# Side-chain changes in a minibinder against a Halococcus polyketide cyclase/dehydrase

The target is a polyketide cyclase/dehydrase from Halococcus.

Target sequence: MDFEYRVRVAAPATDVFSFVADPRNDRQWKDRVVAVDEFDGGMAVGARWTRVVRTAGGRSENVEECTRYEAPTTFGYRTVVGRTPVEVTYTLATCDGETVVIYTGSMAFRGRMRVLAPFVRGRIERGIGSSVDRLVERFEPTTADRTDAAVSSEPAV

Starting minibinder: GYYDDENYYVLEVEGPVTSEEDAENVAIVANLFADYMDGNYLYLSKEGMERFIKEFSEDDTGVDIEIERRKKKNGKEAEFLVLSVPI

Co-folded model of the target and the binder:
């Protein structure tokens, strides 16, 4: 399962990058993340952290590893220990004092789980969309006219 | 015969089926575990539901399965098999 989202964030690329490239912030914006452990703040290629996510049966842990780190433009990681591996890249570009974030990735269903893809894909896509919405909201000024309808992301070709 | 939602557990196909592989996977799950399918809903007997959970709730599958009472698109309530993937 592959995805690509493009969103505009009302902040400079350095601020957005510092936020998204620090896994300790994941619980503030990523769907179902409740904690990040075993990360000392030294982000670099090969750095690892444990991401704790809420599940129906309790909690699950994934170990993630940084694959790309080029501040303030590129951050990437992949799952090295976990049930459903993902690989993710954030690419940031400045546009009129704001940041365009290109969020790309892939998720692999392993073994017999592949037959379940049509029953979970929608939930996964909605979770990613919610996370992207919260990222945008994190940097918006407090206004009544800034809602989920104002944050638009469509899959890019 | 008696067919209503009170005797069945519902597994929902989420979103449009966009590939031949997805269509085949829906058919596999329906044939193995469901008594019938209507629209995007697979209807599992209690026995079918128990087999489904046993098949897919083991540690190496990565899917969490929960039963929740939810509304179908027609507004009627049913017991849903809700799948989540920890990521």
């Amino acid at each position: 399962m592959d995805f690509e989202y493009r969103v505009r964030v009302a902040a400079p690329a350095t601020d957005v990058f510092s936020f998204v490239a620090d896994p300790r912030n994941d619980r503030q914006w990523k769907d179902r993340v409740v904690a990040v452990d075993e990360f000392d703040g030294g982000m670099a290629v090969g750095a690892r952290w444990t991401r704790v996510v809420r599940t129906a049966g309790g909690r699950s842990e994934n170990v993630e590893e940084c694959t790309r780190y080029e501040a303030p433009t590129t951050f990437g990681y992949r799952t090295v220990v976990g049930r459903t591996p993902v690989e993710v890249t954030y690419t940031l570009a400045t546009c009129d004092g704001e940041t365009v974030v290109i969020y790309t990735g892939s998720m692999a269903f392993r073994g017999r789980m592949r037959v379940l893809a049509p029953f979970v894909r929608g939930r996964i896509e909605r979770g990613i969309g919610s996370s992207v919405d919260r990222l945008v909201e994190r940097f918006e000024p407090t206004t009544a006219d800034r809602t989920d309808a104002a944050v638009s992301s469509e899959p890019a070709v | 015969g008696y067919y209503d939602d009170e005797n069945y557990y519902v597994l929902e196909v989420e979103g449009p089926v966009t590939s031949e592989e997805d269509a085949e996977n829906v058919a596999i799950v329906a044939n193995l575990f469901a008594d019938y399918m209507d629209g995007n809903y697979l209807y599992l007997s209690k026995e079918g539901m128990e087999r489904f959970i046993k098949e897919f709730s083991e540690d190496d599958t990565g899917v969490d399965i929960e039963i929740e009472r939810r509304k179908k698109k027609n507004g009627k309530e049913a017991e849903f098999l809700v799948l989540s993937v920890p990521i």

All structures and binding effects described here are computed, not measured.

## Around target Phe119 and Arg112

If we introduce L11A and E55Q, predicted binding holds steady, and the starting design remains the incumbent. Ala11, on the binder's first strand, still reaches target Phe119. In the second helix, Gln55 gives up the glutamate's salt bridge to target Arg112 but keeps its backbone hydrogen bond, suggesting that this charge is dispensable.

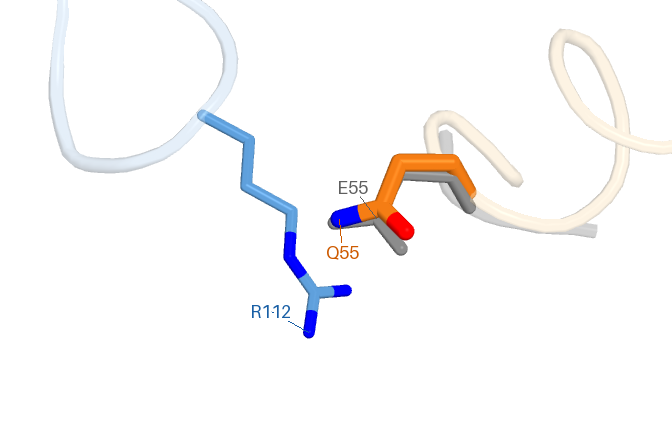
E55Q beside target Arg112, with the old side chain gray, the new one orange and target residues blue. Only one of the repeated predictions is pictured each time, with dashes for its possible hydrogen bonds; the text counts only contacts that most of the models share.

The mutation I53V leaves predicted affinity about the same and is not retained. Neither side chain at this second-helix position makes lasting contact with the target, so the missing methyl group probably matters little.

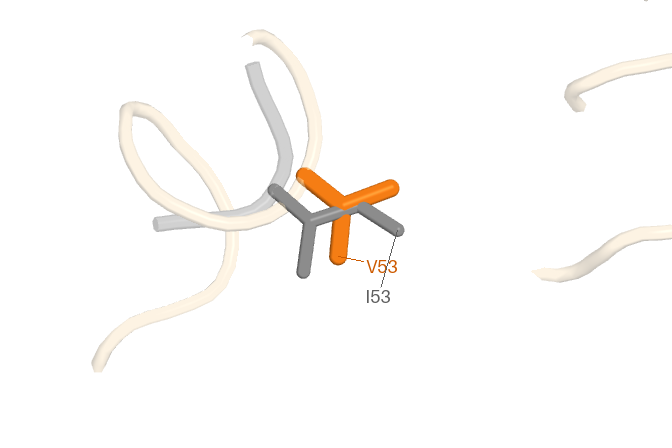
I53V, with no target residue near enough to draw.

For L42Y, predicted affinity falls far below the incumbent's. Leu42, on the binder's third strand, rests against target Phe119, whereas the mutant cannot be placed reliably on the target. A larger ring tipped with a hydroxyl plausibly crowds this nonpolar contact.

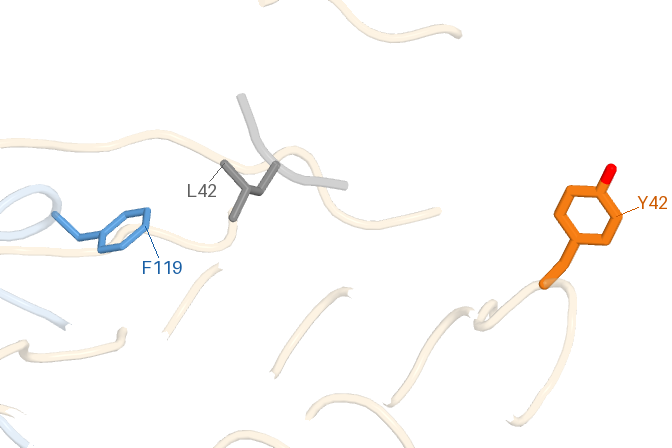
L42Y near target Phe119, overlaid on the earlier design's pose.

## The target's Met113 and Arg123

With T61S and V82I, modelled binding is essentially unchanged, and the incumbent stays. Ser61, in a binder loop, preserves the threonine's contact with target Met113, while Ile82, on the fifth strand, lies along target Arg123 as valine does. Both contacts appear to accommodate these conservative exchanges.

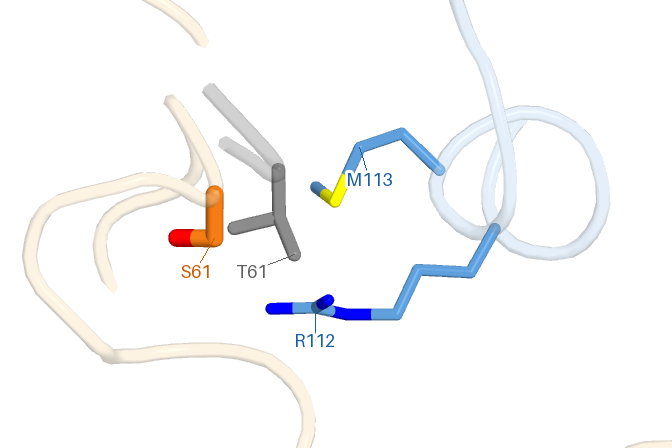
T61S with target Arg112 and Met113.

Together, E12K and R70L raise predicted affinity, and this mutant becomes the incumbent. Binder loop residue 12 only grazes target Phe119, whether glutamate or lysine. Arg70, on the fourth strand, places a positive charge near target Arg123, while Leu70 has no persistent contact. Relief of that repulsion is a reasonable explanation, although neither mutation is tested alone.

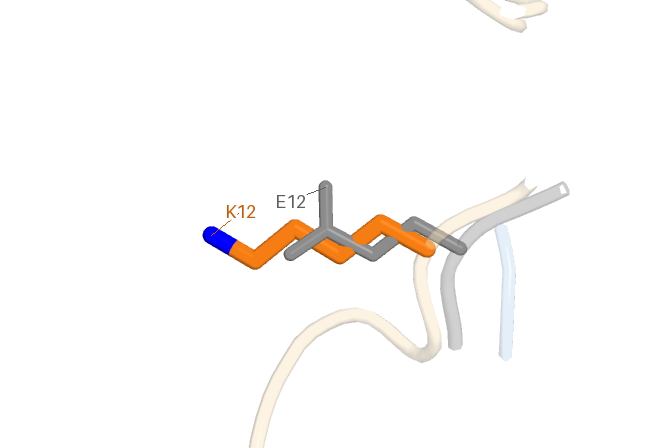
E12K, with no target residue within drawing range.

## Along the target helix

The pair V13I and E14R lowers predicted affinity sharply, leaving no trustworthy model of the complex. In the incumbent, binder loop residues Val13 and Glu14 both touch target Phe119, and Glu14 also forms a backbone hydrogen bond with target Pro118 and a salt bridge with target Arg126. Arginine would turn that attraction into repulsion, and isoleucine may add unwelcome bulk.

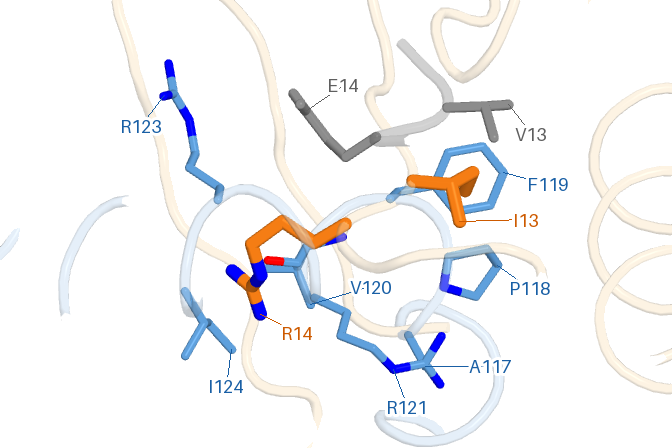
V13I and E14R overlaid on the earlier pose, near target Pro118, Phe119, Arg121 and Arg123.

If we combine T61S with V82T, predicted binding is looser. Binder Ser61 now only brushes target Met113, while Thr82 still meets target Arg123. Since T61S is tolerated alongside V82I, suspicion falls on the hydroxyl introduced at position 82, or on the combination.

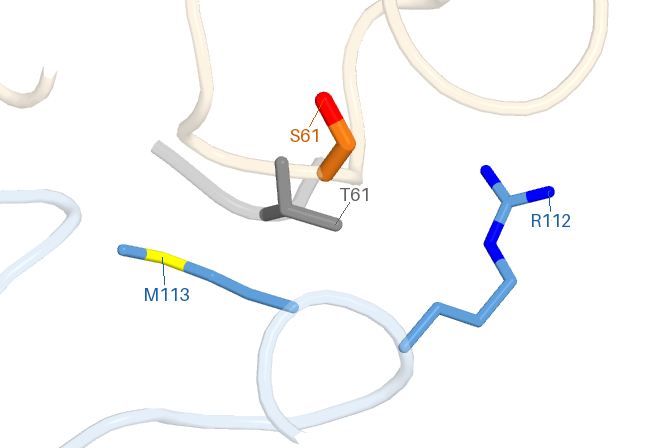
T61S next to target Arg112 and Met113.

Introducing E21V and N25Y greatly reduces predicted affinity, and the binding mode becomes uncertain. In the binder's first helix, Glu21 pairs with the charge of target Arg114, while Asn25 hydrogen-bonds to that residue's backbone and sits against target Val115 and Pro118. Valine cannot form the salt bridge, and tyrosine is probably too large to replace the amide; either could be responsible.

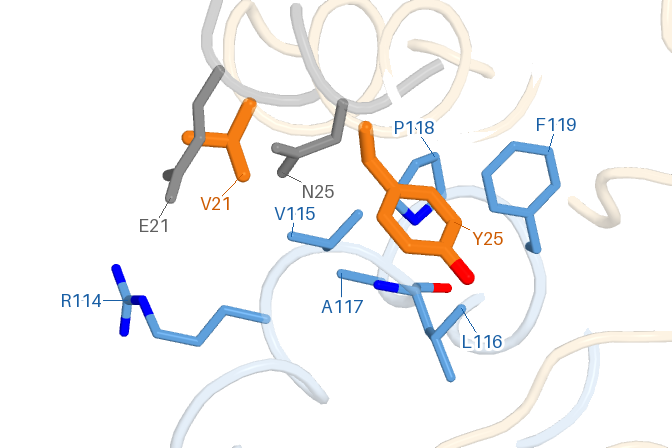
E21V and N25Y overlaid on the earlier pose, beside target Arg114, Val115 and Pro118.

## Target loops and the helix flank

The G62L and E66N mutant is predicted to bind far more weakly and finds no dependable placement. Binder Gly62 skims target Arg83 and Thr84, and Glu66, on the fourth strand, contacts target Ala56. Leucine may lack room or disfavor a loop shape that glycine permits, while the shorter asparagine may reach less well.

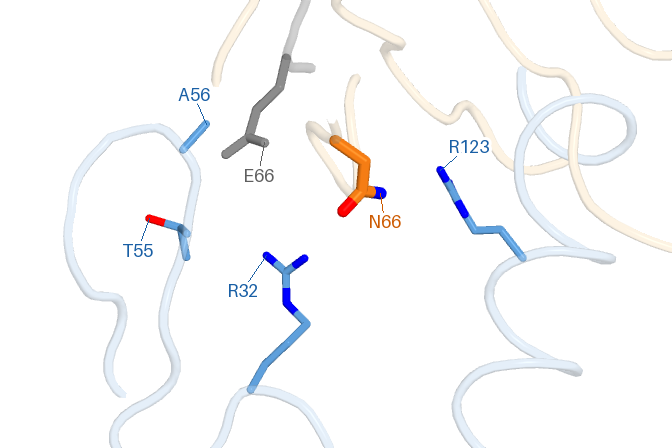
E66N overlaid on the earlier pose, near target Arg32, Thr55, Ala56 and Arg123.

With L11S and F56Y, modelled binding is much looser. Binder Ser11 retains little of the leucine's contact with target Phe119. Tyr56, in the loop after the second helix, keeps the phenylalanine's contacts with target Val115 and Leu116 but not Arg112, and binder Leu83 also loses target Leu116. Alanine is tolerated at position 11, so added polarity at one or both sites is a likelier cause than lost size.

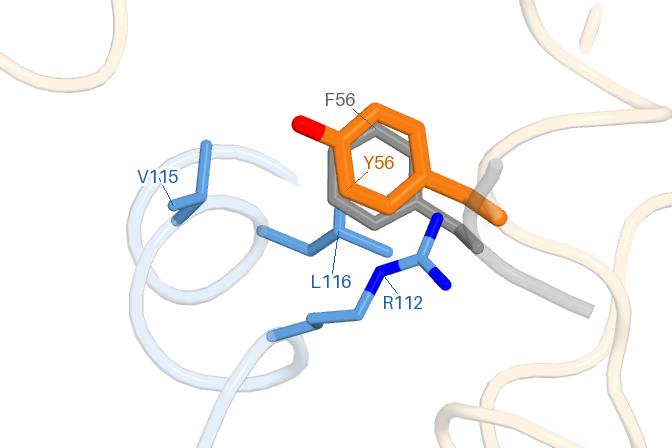
F56Y with target Arg112, Val115 and Leu116.

## The periphery and the binder's tail

The mutations T18E and M37L keep predicted affinity roughly constant and are not carried forward. Binder positions 18, in a loop, and 37, on the second strand, have no sustained target contact before or after. A new contact between binder Ile87 and target Ile124 brings no evident benefit.

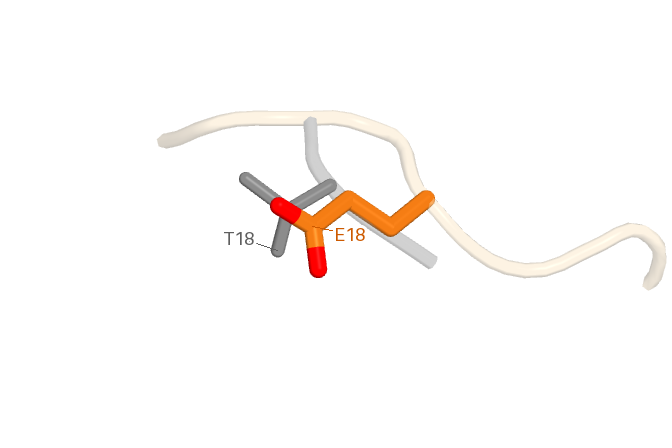
T18E, with no target residue close enough to show.

For V29P with P86R, predicted affinity drops steeply, and no convincing complex emerges. Binder Val29 contacts target Phe119 from the first helix, while Pro86, in the tail, lies against target Val53 and Thr55. Proline may distort the helix, and arginine would bring a long positive side chain to an arginine-rich surface.

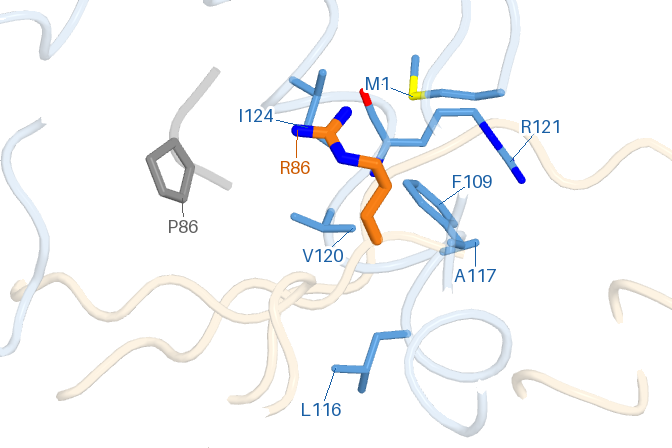
P86R overlaid on the earlier pose, with target residues including Phe109, Leu116, Val120 and Ile124.

If we introduce V13L and T61S, predicted binding is far looser, with no reliable arrangement on the target. The residues replaced, binder Val13 and Thr61, contact target Phe119 and Met113 respectively. Both earlier Ser61 mutants still form a modelled complex, which points toward Leu13. As with isoleucine, a side chain larger than valine may not fit here.

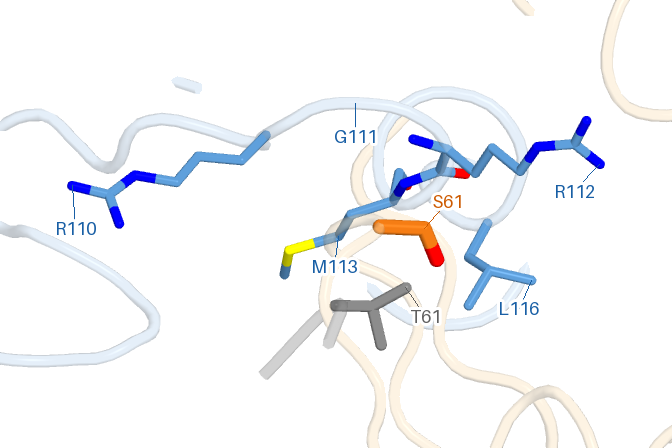
T61S overlaid on the earlier pose, near target Arg112, Met113 and Leu116.

Together, V82A and I87V leave predicted affinity about level, so the incumbent stands. Binder Ala82 nearly loses target Arg123. Terminal Val87 keeps the backbone hydrogen bond to target Arg51 and the contacts with target Met107 and Ile128, while exchanging target Val86 for Phe3. Position 82 evidently needs little bulk, so the earlier threonine result is hard to attribute to size.

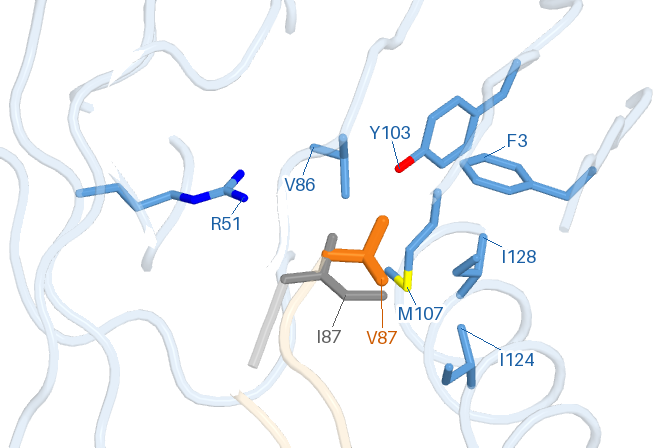
I87V among target residues including Phe3, Arg51, Val86, Met107 and Ile128.

## Beside target Arg83 and Leu116

For E58F, predicted affinity rises, making this mutant the incumbent. Binder loop residue Glu58 has no stable partner, whereas Phe58 lies against target Thr55, Ser60 and Arg83. The ring probably helps by covering unused surface, and aromatic faces pair well with arginine. Further contacts appear, including a salt bridge from binder Glu66 to target Arg54.

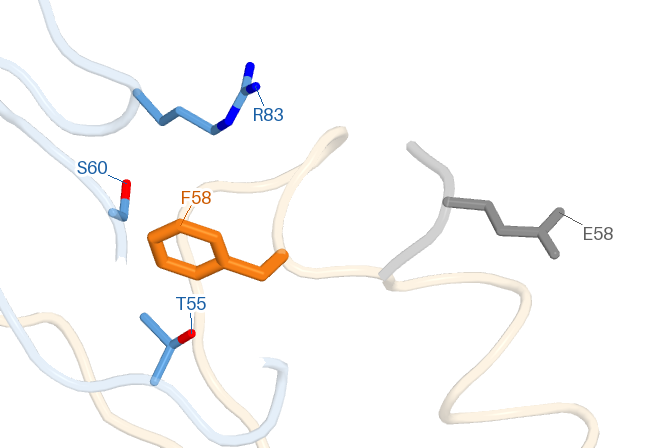
E58F with target Thr55, Ser60 and Arg83, the old binder overlaid on the new pose.

With E21Y and F52W, predicted binding weakens drastically, and the mutant cannot be positioned with confidence. Tyrosine removes the charge that binder Glu21 offers target Arg114, while tryptophan enlarges Phe52, which touches target Leu116 from the second helix. Both mutants lacking Glu21 fare badly, but each also enlarges another contact residue, so the salt bridge's importance remains unproven.

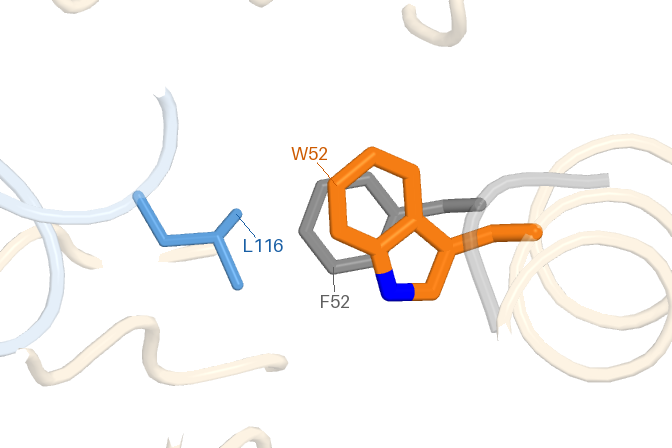
F52W beside target Leu116, overlaid on the earlier pose.

## The rim around target Phe119

The pair V13P and D59E increases predicted affinity and becomes the incumbent. Binder Pro13 preserves the contact with target Phe119; unlike isoleucine or leucine, it is compact, and it may stiffen the loop. In the other mutated loop, Glu59 loses the aspartate's salt bridge and backbone hydrogen bond to target Arg83. Elsewhere, binder Ser84 gains target Arg123, while the Glu66 salt bridge disappears. These mixed changes do not clearly explain the gain, and neither mutation can be credited alone.

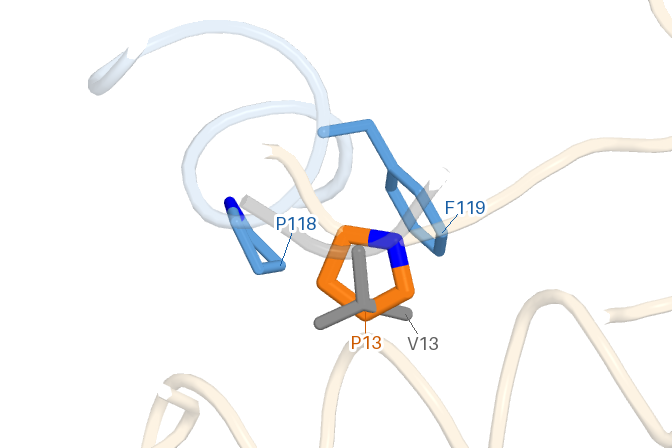
V13P with target Pro118 and Phe119.

For V29N with D60E, predicted affinity approximately matches the incumbent's, and neither mutation is kept. Binder Asn29 still touches target Phe119 and adds a hydrogen bond to the backbone of target Val115, while loop residue Glu60 loses the aspartate's salt bridge to target Arg112. Gain and loss may cancel, or both may be minor.

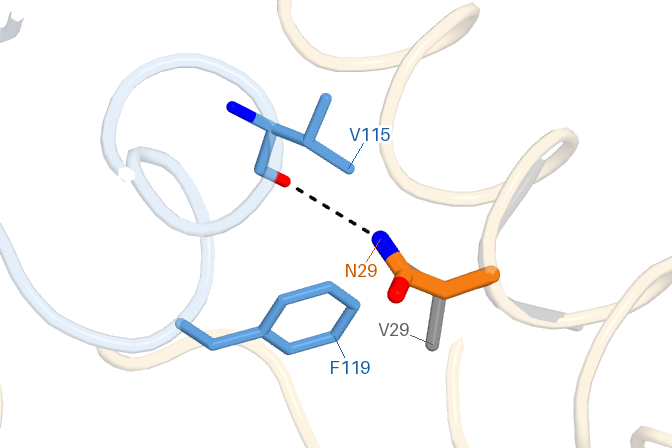
V29N with target Val115 and Phe119.

## What the predictions favor

The best design carries E12K, V13P, E58F, D59E and R70L. It is predicted to bind far better than the starting design, with a confidently modelled interface.

Final minibinder: GYYDDENYYVLKPEGPVTSEEDAENVAIVANLFADYMDGNYLYLSKEGMERFIKEFSFEDTGVDIEIERLKKKNGKEAEFLVLSVPI

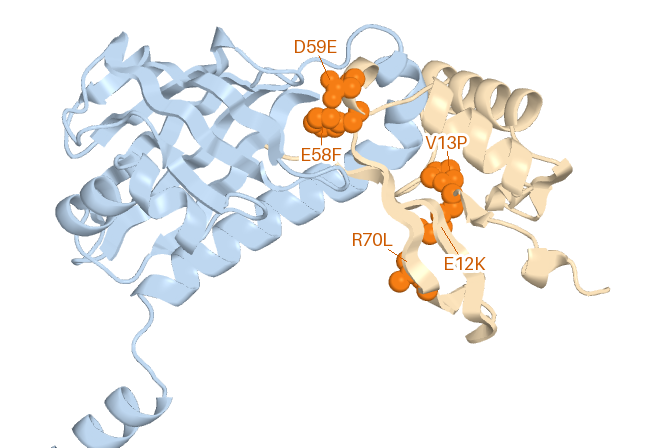
The final complex, with the target pale blue, the binder pale orange and side chains that differ from the start as orange spheres.

The predictions favor a close-fitting, largely nonpolar cradle for the target's helix. Binder Leu11, Pro13, Val26, Val29 and Leu42 surround target Phe119, while binder Phe52, Phe56, Val63 and Leu83 cover target Leu116. Binder position 13 appears to need a compact residue, position 29 accepts asparagine, and phenylalanine at position 58 extends the interface to target Thr55, Ser60 and Arg83.

Around this core, the models favor keeping binder Glu14, Glu21 and Asp22 opposite target Arg126, Arg114 and Arg121, with Asn25 hydrogen-bonding to the target backbone. Individual salt bridges to target Arg112 and Arg83 appear more expendable, and the binder's tail accepts modest trimming of its nonpolar side chains.

The changes to avoid are tyrosine at binder position 42 and, less certainly because they come paired with other mutations, extra bulk at positions 13, 25, 52 and 62, hydroxyls at 11, 56 and 82, proline in the first helix, and positive charges facing the target's arginines.